# Editing a minibinder against a DUF5615 protein

The target was a DUF5615 domain-containing protein from an Omnitrophica bacterium. Its binding site consisted mostly of loops, with a hydrophobic patch among charged side chains.

Target sequence: MRFLIDECVLGKTVKLLRNSGFSVITIQELGKASATNGTVINIANKEKSVIITTDLDFGNLILYPLGSHPGIIVLRPRLDTPEAIDDVHRILLSLLKELKSSEIKESLIIVDRNKYRIKK

Starting minibinder, 91 residues: GLLDEFLEMRREVREAYAKASSKEDFFLRVRAALTRAILRFEAAGDEDLEDKFSNILFNVIKIHRRSSSKDESYDRTIELVDLKIEAARAQ

Modelled complex:
Amino acid sequence: MRFLIDECVLGKTVKLLRNSGFSVITIQELGKASATNGTVINIANKEKSVIITTDLDFGNLILYPLGSHPGIIVLRPRLDTPEAIDDVHRILLSLLKELKSSEIKESLIIVDRNKYRIKK
Amino acid sequence: GLLDEFLEMRREVREAYAKASSKEDFFLRVRAALTRAILRFEAAGDEDLEDKFSNILFNVIKIHRRSSSKDESYDRTIELVDLKIEAARAQ
């Protein structure tokens, strides 16, 4: 499974995912800095990559209907403190261990500091 | 409400710019202001404002990472907050 990392995501998160053996590419590495959310969706669909973002606008099911994208994981730490980020990272790694690719693809997943929720 | 909170954030960004001695100092001042607001909204149980200001915080982090100067950081940050103000007024 490939992940497309939205520009707002912290570098610590990218490093975590790569160090955990996941295939990730950032919007910046694709030369698409400042991409709109619509552009991020288009790139994700073209690359068949699940989006990881901290932008809660991606959680809008009217704007980004289920089935219109390869899957979106929204990280919701609320703050950039080490504790908030570490909590969200723990839940993110947990869900990537627990869920099959088929459960993540085309879904919306919200990752809070103590749990995740899947919208299918 | 929402508009008042964004107008206050704009005031705080302007104040941070006026006081800051560097790009890093500007960032730390704006981050502190956003952190205080988010914690206040959390204590009040206002998840909508908490989420909206968290979104601003992570965009400010991105602006700081990409900008080369205090002036560029300010210009991009004030533009971000002004967009939130415009959207709030349209409602």
């Amino acid at each position: 499974m490939r992940f497309l990392i939205d520009e707002c995501v912290l570098g610590k998160t990218v490093k975590l995912l790569r160090n955990s053996g996941f295939s990730v590419i950032t919007i910046q590495e694709l030369g698409k800095a400042s991409a709109t959310n619509g552009t991020v969706i288009n790139i994700a669909n073209k690359e068949k990559s699940v989006i990881i973002t901290t932008d809660l606008d991606f959680g809008n099911l009217i704007l980004y209907p289920l089935g219109s994208h390869p899957g979106i994981i929204v990280l919701r730490p609320r703050l950039d403190t080490p504790e908030a980020i570490d909590d969200v990272h723990r839940i993110l790694l947990s869900l990537l261990k627990e869920l099959k690719s088929s459960e993540i693809k085309e879904s919306l997943i919200i990752v809070d500091r103590n749990k995740y929720r899947i919208k299918k | 409400g929402l508009l008042d909170e964004f107008l206050e954030m704009r005031r705080e960004v302007r104040e941070a710019y006026a006081k800051a001695s560097s790009k890093e100092d500007f960032f730390l001042r704006v981050r502190a202001a956003l952190t205080r607001a988010i914690l206040r909204f959390e204590a009040a149980g206002d998840e909508d404002l908490e989420d909206k200001f968290s979104n601003i915080l992570f965009n400010v982090i991105k602006i700081h990472r990409r900008s080369s100067s205090k002036d560029e950081s300010y210009d991009r940050t004030i533009e971000l907050v002004d967009l939130k103000i415009e959207a709030a007024r349209a409602q």

Binder helices 2 and 3 faced the target loop from R76 to D80, and helix 3 continued toward target E7 and C8. All structures and binding effects were computed, not measured. Each mutant was compared with the best design so far, called the parent, and every edit was to the binder.

## The two ends of helix 3

The first mutant was L39I+K62N. Binder L39, on helix 2, only grazed target L79, while K62, on helix 3, lay against target E7 and C8. The modelled interface improved, and this mutant became the parent.

I39 remained peripheral, and N62 formed a hydrogen bond to target E7. Binder L57 gained contact with target D80, although binder R65 and R66 lost hydrogen bonds. A short amide may have suited the space beside E7, but neither edit was tested alone.

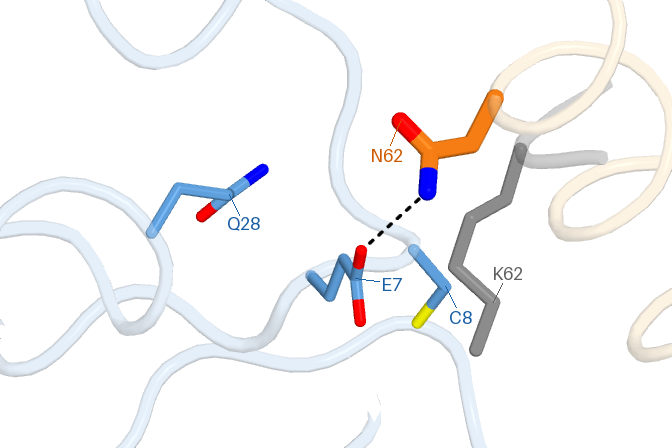
K62N beside target E7, C8 and Q28, with the old side chain in gray, the new one in orange and target residues in blue. Dashes in these pictures mark polar contacts in a single prediction; the text counts only contacts that most of the models share.

R31M+E50R changed two salt-bridging residues: binder R31 had paired with target D80, and E50 with target R78. The combination was expected to reduce affinity sharply. No reliable bound arrangement emerged, so there were no new contacts to inspect. Removing both charge pairs and pointing an arginine toward target R78 was a plausible cause.

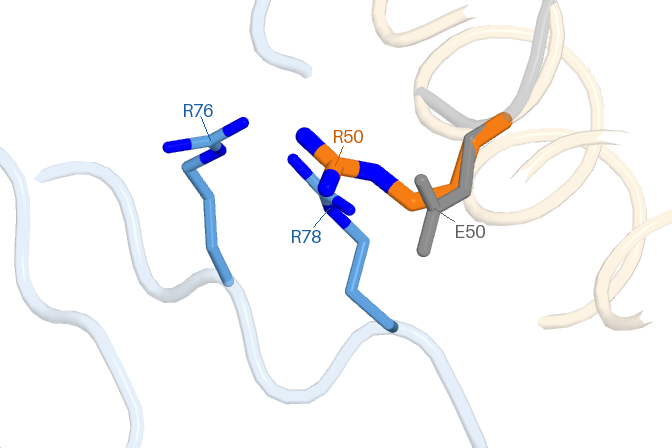
E50R near target R76 and R78, with the mutant superimposed on the parent's pose.

## From target L79 and D80 across to E7

In T35H+L57F, the binder's original threonine had just brushed target L79, and the leucine had rested on target L79 and D80. The modelled interface deteriorated greatly.

H35 now packed against L79, and F57 kept the leucine's partners. Binder K84 gained a salt bridge to target D57, while binder I61 lost the contact with target L10 that it had in the parent. Two larger rings may have crowded the loop, but the contacts did not explain so large a decline.

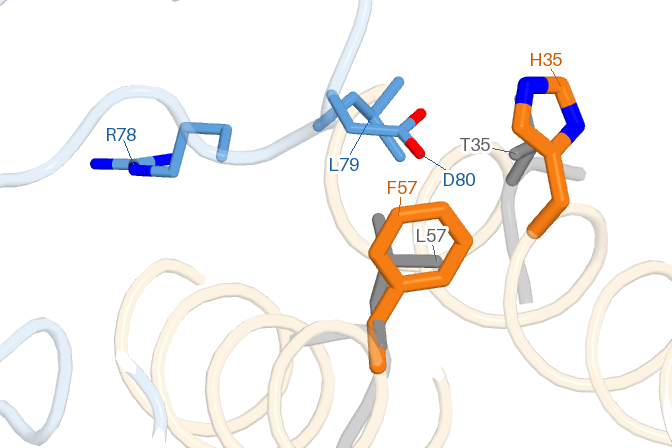
L57F and T35H around target R78, L79 and D80.

Next came I61L+N62R. Binder I61 had touched target L10 and D80, and N62 had hydrogen-bonded to target E7. Predicted affinity was essentially unchanged, and the parent was kept. L61 retained only D80, while R62 lay against E7 without the hydrogen bond. Those lost contacts seemed dispensable here, unless the edits offset each other.

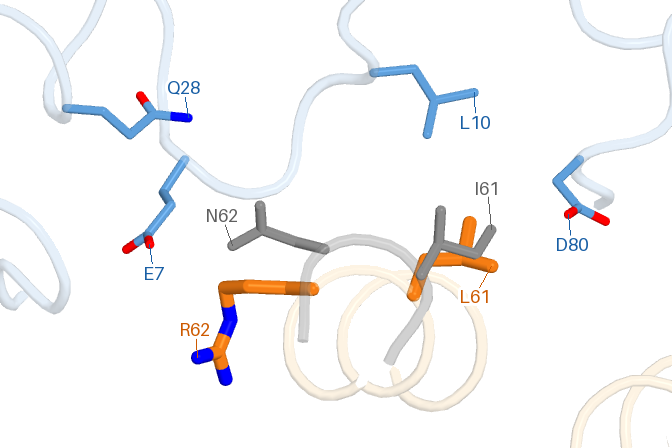
I61L and N62R with target E7, L10, Q28 and D80.

R31E+R66L replaced the binder arginines that formed salt bridges with target D80 and E7, respectively. A large loss of affinity was predicted, and the binder could not be placed with confidence. Glutamate probably repelled D80, and leucine offered E7 no complementary charge, though their shares of the damage could not be separated.

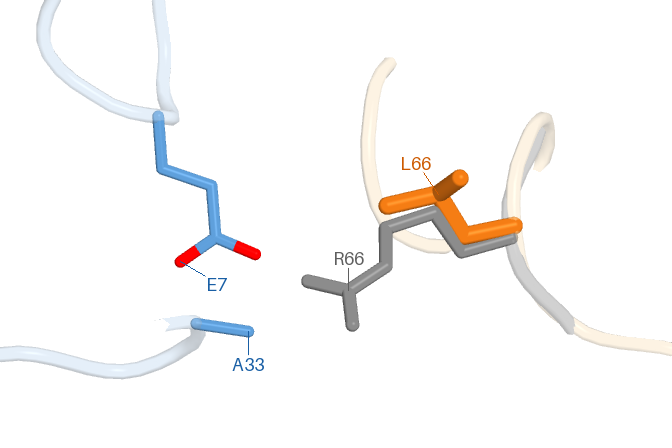
R66L near target E7 and A33, with the mutant overlaid on the parent's pose.

With I38M+R65P, the edits fell on binder I38, which sat against target L79, and R65, which barely reached target V9. The modelled interface deteriorated.

M38 touched target R78 as well as L79, but P65 had no consistent partner. Target E7 lost its hydrogen bond from binder N62 and its salt bridge from binder R66. Proline lacks the backbone NH that a helix needs, so it may have distorted this end of helix 3.

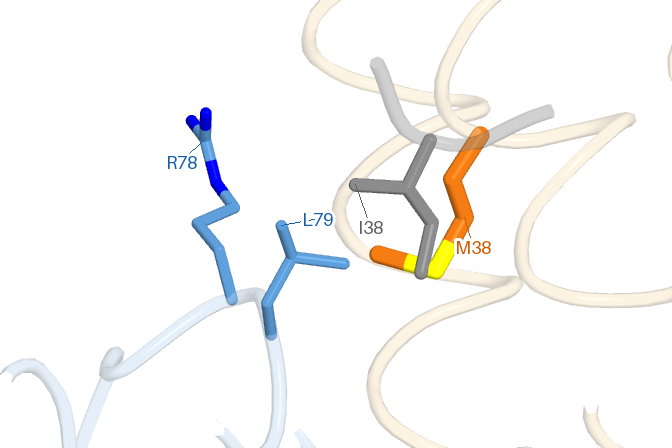
I38M next to target R78 and L79.

## The middle of helix 3

D51E+R65A lengthened a binder aspartate that touched target L56 and bridged target R76 and R78, and trimmed the arginine near target V9. This was expected to reduce affinity.

E51 kept both salt bridges, A65 made no lasting contact, and binder N62 shifted its hydrogen bond to the backbone of target E7. The extra methylene might have nudged the helix, or R65 might have supplied useful charge at a distance. The contacts did not settle it.

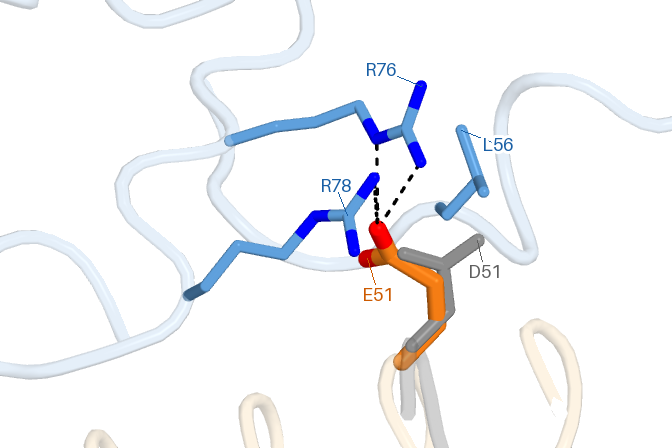
D51E among target L56, R76 and R78.

The following mutant was F58Y+R65W. Binder F58 had nestled among target L10, P77, L79, D80 and I85, whereas R65 only skirted target V9. In the model, the interface deteriorated.

Y58 hydrogen-bonded to the backbone of target L79 and touched T54, but lost I85. W65 found no steady partner. Burying a hydroxyl in a largely hydrophobic pocket may have cost more than the new bond repaid, although the tryptophan could also have contributed.

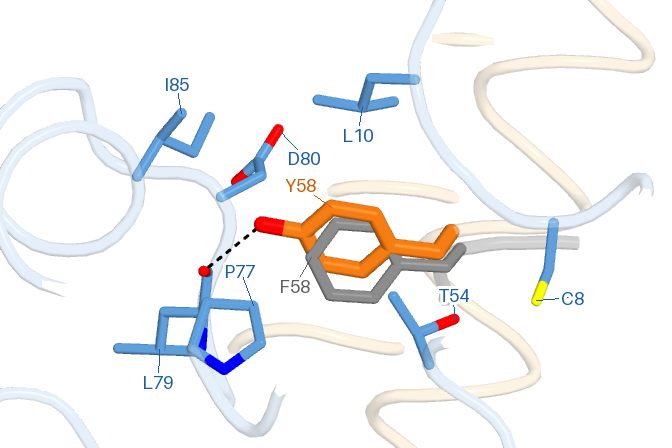
F58Y surrounded by target C8, L10, T54, P77, L79, D80 and I85.

N59L+N62R replaced two binder asparagines, the first scarcely touching target C8 and the second hydrogen-bonded to target E7. Predicted affinity fell.

R62 formed a salt bridge with E7 and a hydrogen bond to the backbone of target A35. L59 only brushed target D55, and binder I61 lost target L10. Because N62R had appeared in a neutral mutant, suspicion leaned toward L59, a hydrophobic residue with little to bury against.

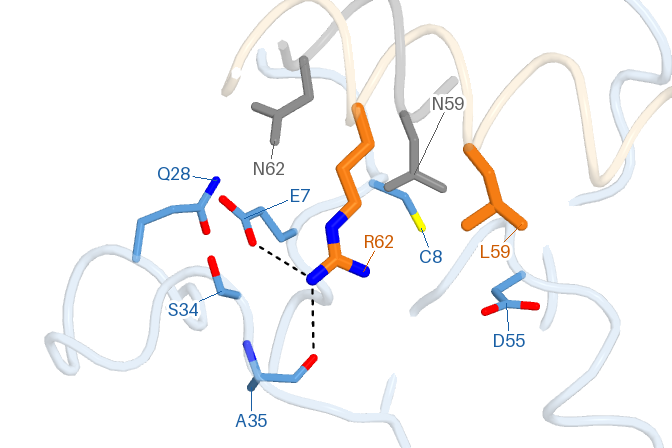
N62R and N59L with target E7, C8, Q28, S34, A35 and D55.

## Around target R76 and R78

R31K+E50A returned to the binder residues that formed salt bridges with target D80 and R78. The edits were expected to enhance affinity, and both were carried forward into a new parent alongside L39I+K62N.

K31 preserved the bridge to D80, and A50 still touched R78. Binder I38 and E42 now packed against that arginine too, with E42 supplying a salt bridge. A small residue at position 50 may have let R78 settle against helix 2, although a contribution from the lysine could not be excluded. Unlike R31M+E50R, this pair kept a positive charge facing D80 and added none beside R78.

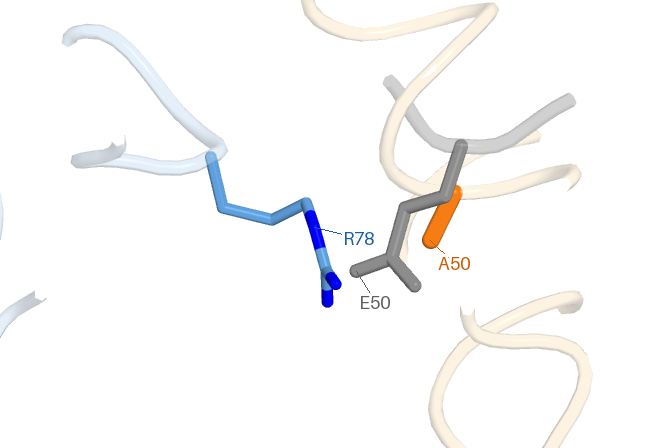
E50A beside target R78.

T35F+E42Q altered helix 2, where binder T35 lightly touched target L79 and E42 now paired with target R78. The modelled interface deteriorated severely, leaving no trustworthy pose. Glutamine could not replace the acid's charge, and phenylalanine may have been too bulky. Both rings tried at position 35 had accompanied large declines, though each came with another edit.

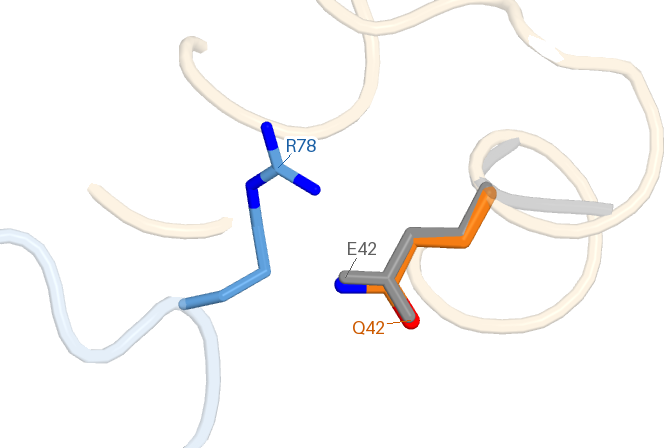
E42Q and target R78, with the mutant placed in the parent's pose.

In D51E+R66E, binder D51 had engaged target L56, R76 and R78, while R66 had bridged target E7 and touched Q28. Affinity was predicted to drop steeply.

Neither new glutamate held a steady contact with the target. D51E had kept its salt bridges when paired with R65A in the previous parent, so repulsion between binder E66 and target E7 was a reasonable explanation for the heavier loss here.

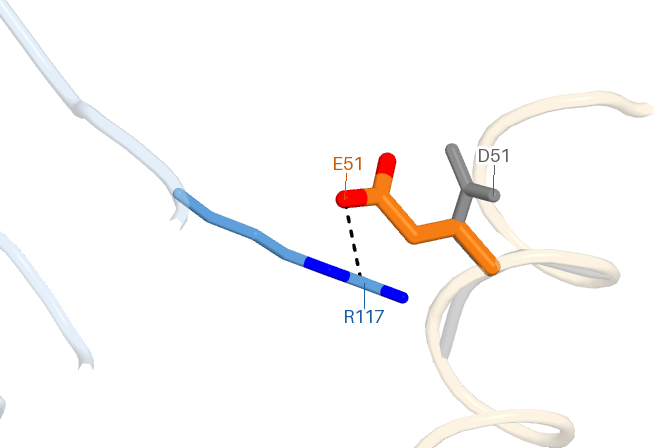
D51E and target R117, with the parent binder superimposed on the mutant's pose.

## The target's arginine loop and the adjoining pocket

D51V+F58H changed the binder aspartate that paired with target R76 and R78, together with the ring seated among target L10, T54, P77, L79, D80 and I85. The result was a large deterioration in the modelled interface, with no dependable placement of the binder. Valine could not form salt bridges, and histidine was smaller and more polar than phenylalanine, so charge pairing and hydrophobic packing probably suffered together.

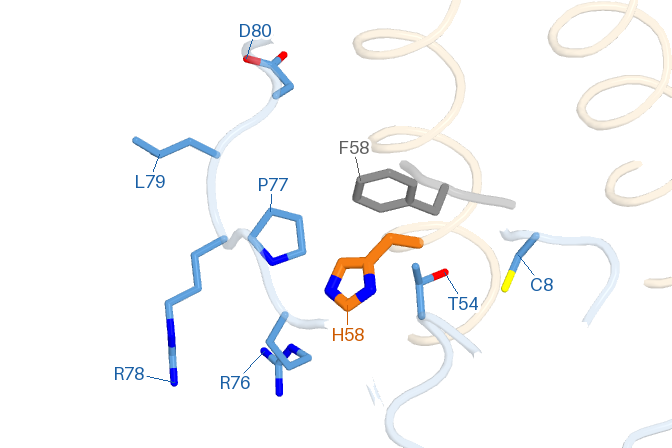
F58H with target C8, T54 and the loop from R76 to D80.

Before I38K+E47R, binder I38 had rested against target R78 and L79, and E47 had formed salt bridges with target R76 and R78. These edits were expected to reduce affinity greatly. The bound position was too uncertain to interpret, but adding two positive side chains near two target arginines probably turned attraction into repulsion.

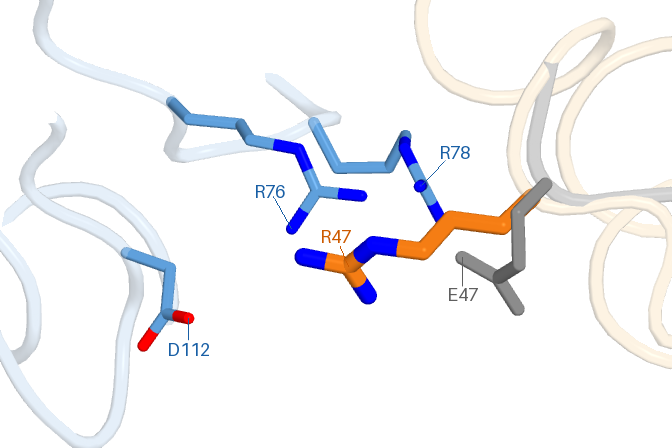
E47R near target R76, R78 and D112, with the mutant aligned to the parent's pose.

E42F+R76E involved binder E42, a partner of target R78, and the binder's own R76, a helix 4 residue at the fringe of target S34. The modelled interface deteriorated.

F42 still lay against R78 but could not form the salt bridge, and binder I38 and A50 both lost contact with that arginine. E76 had no stable partner. An aromatic ring seemed to hold R78 less well than an acid, although the charge reversal on helix 4 may also have mattered.

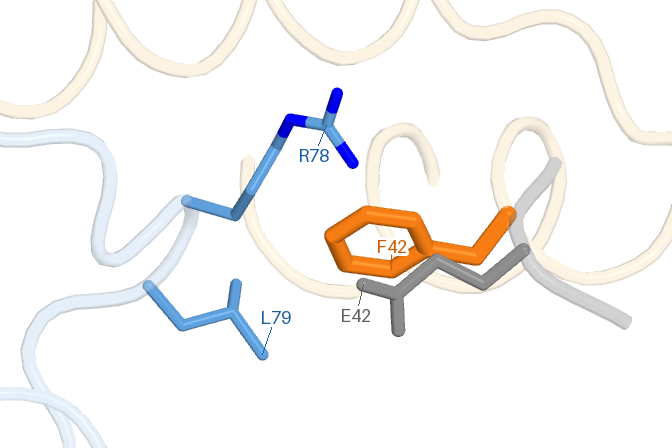
E42F alongside target R78 and L79.

E47Q+A50V neutralized the binder glutamate that bridged target R76 and R78, and enlarged the alanine touching R78. Much weaker binding was predicted, and no convincing complex was obtained. The missing charge could have been responsible, as could valine, which branches close to the backbone and favors helices less than either alanine or glutamate.

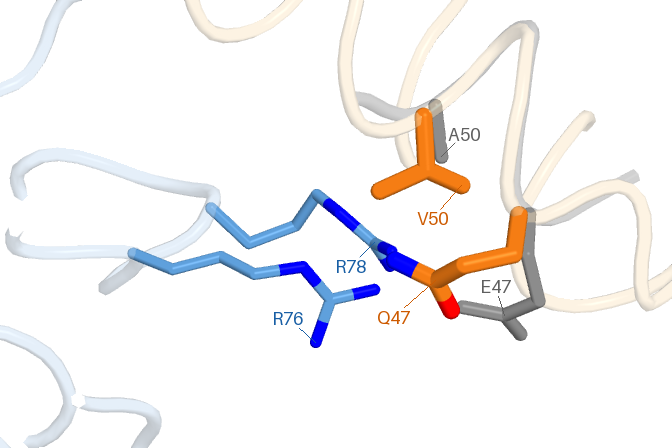
E47Q and A50V by target R76 and R78, with the mutant overlaid on the parent's pose.

K31R+S54V restored the original arginine opposite target D80 and replaced a binder serine that touched target R78 and hydrogen-bonded to its backbone. The modelled interface deteriorated drastically, and the pose could not be resolved with confidence. Arginine had been tolerated at position 31 earlier, making S54V the likelier cause. Valine removed the hydroxyl and added bulk where the helix approached the target backbone.

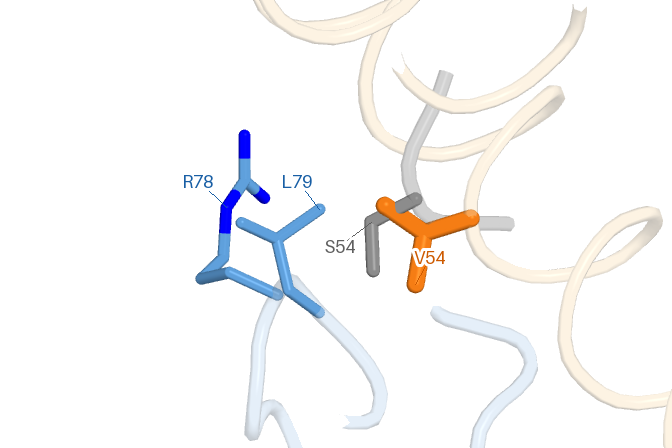
S54V next to target R78 and L79.

## What this target wants from a binder

The best design overall was L39I+K62N+R31K+E50A. Its modelled interface was confidently predicted and improved on that of the starting design.

Final sequence: GLLDEFLEMRREVREAYAKASSKEDFFLRVKAALTRAIIRFEAAGDEDLADKFSNILFNVINIHRRSSSKDESYDRTIELVDLKIEAARAQ

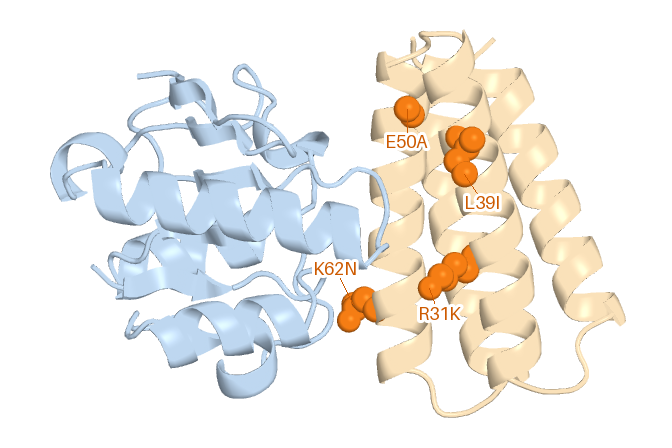
The whole final complex, with the target in pale blue, the binder in pale orange and side chains that differ from the start as orange spheres.

The predictions favored a hydrophobic center, with binder F58 in the pocket around target L10, P77 and I85. Binder I38 and L57 covered target L79, and I61 reached target L10. Next to this center, they favored acids at binder positions 42, 47 and 51 around target R76 and R78, with aspartate at 51. Small residues suited the closest approach to R78: alanine at binder position 50 and a hydrogen-bonding serine at 54.

Toward the edges, the preferred design matched target acids with positive charges, pairing binder K31 with target D80, R66 with target E7, and K84 with target D57. Binder position 62 carried asparagine but appeared more tolerant.

The predictions disfavored mutants that removed or reversed the charges at binder positions 31, 42, 47, 51 and 66. They also disfavored those with rings at 35 and 57, a more polar ring at 58, valine at 50 or 54, or proline in helix 3. Every edit came paired with another, so these preferences for individual positions remained inferences.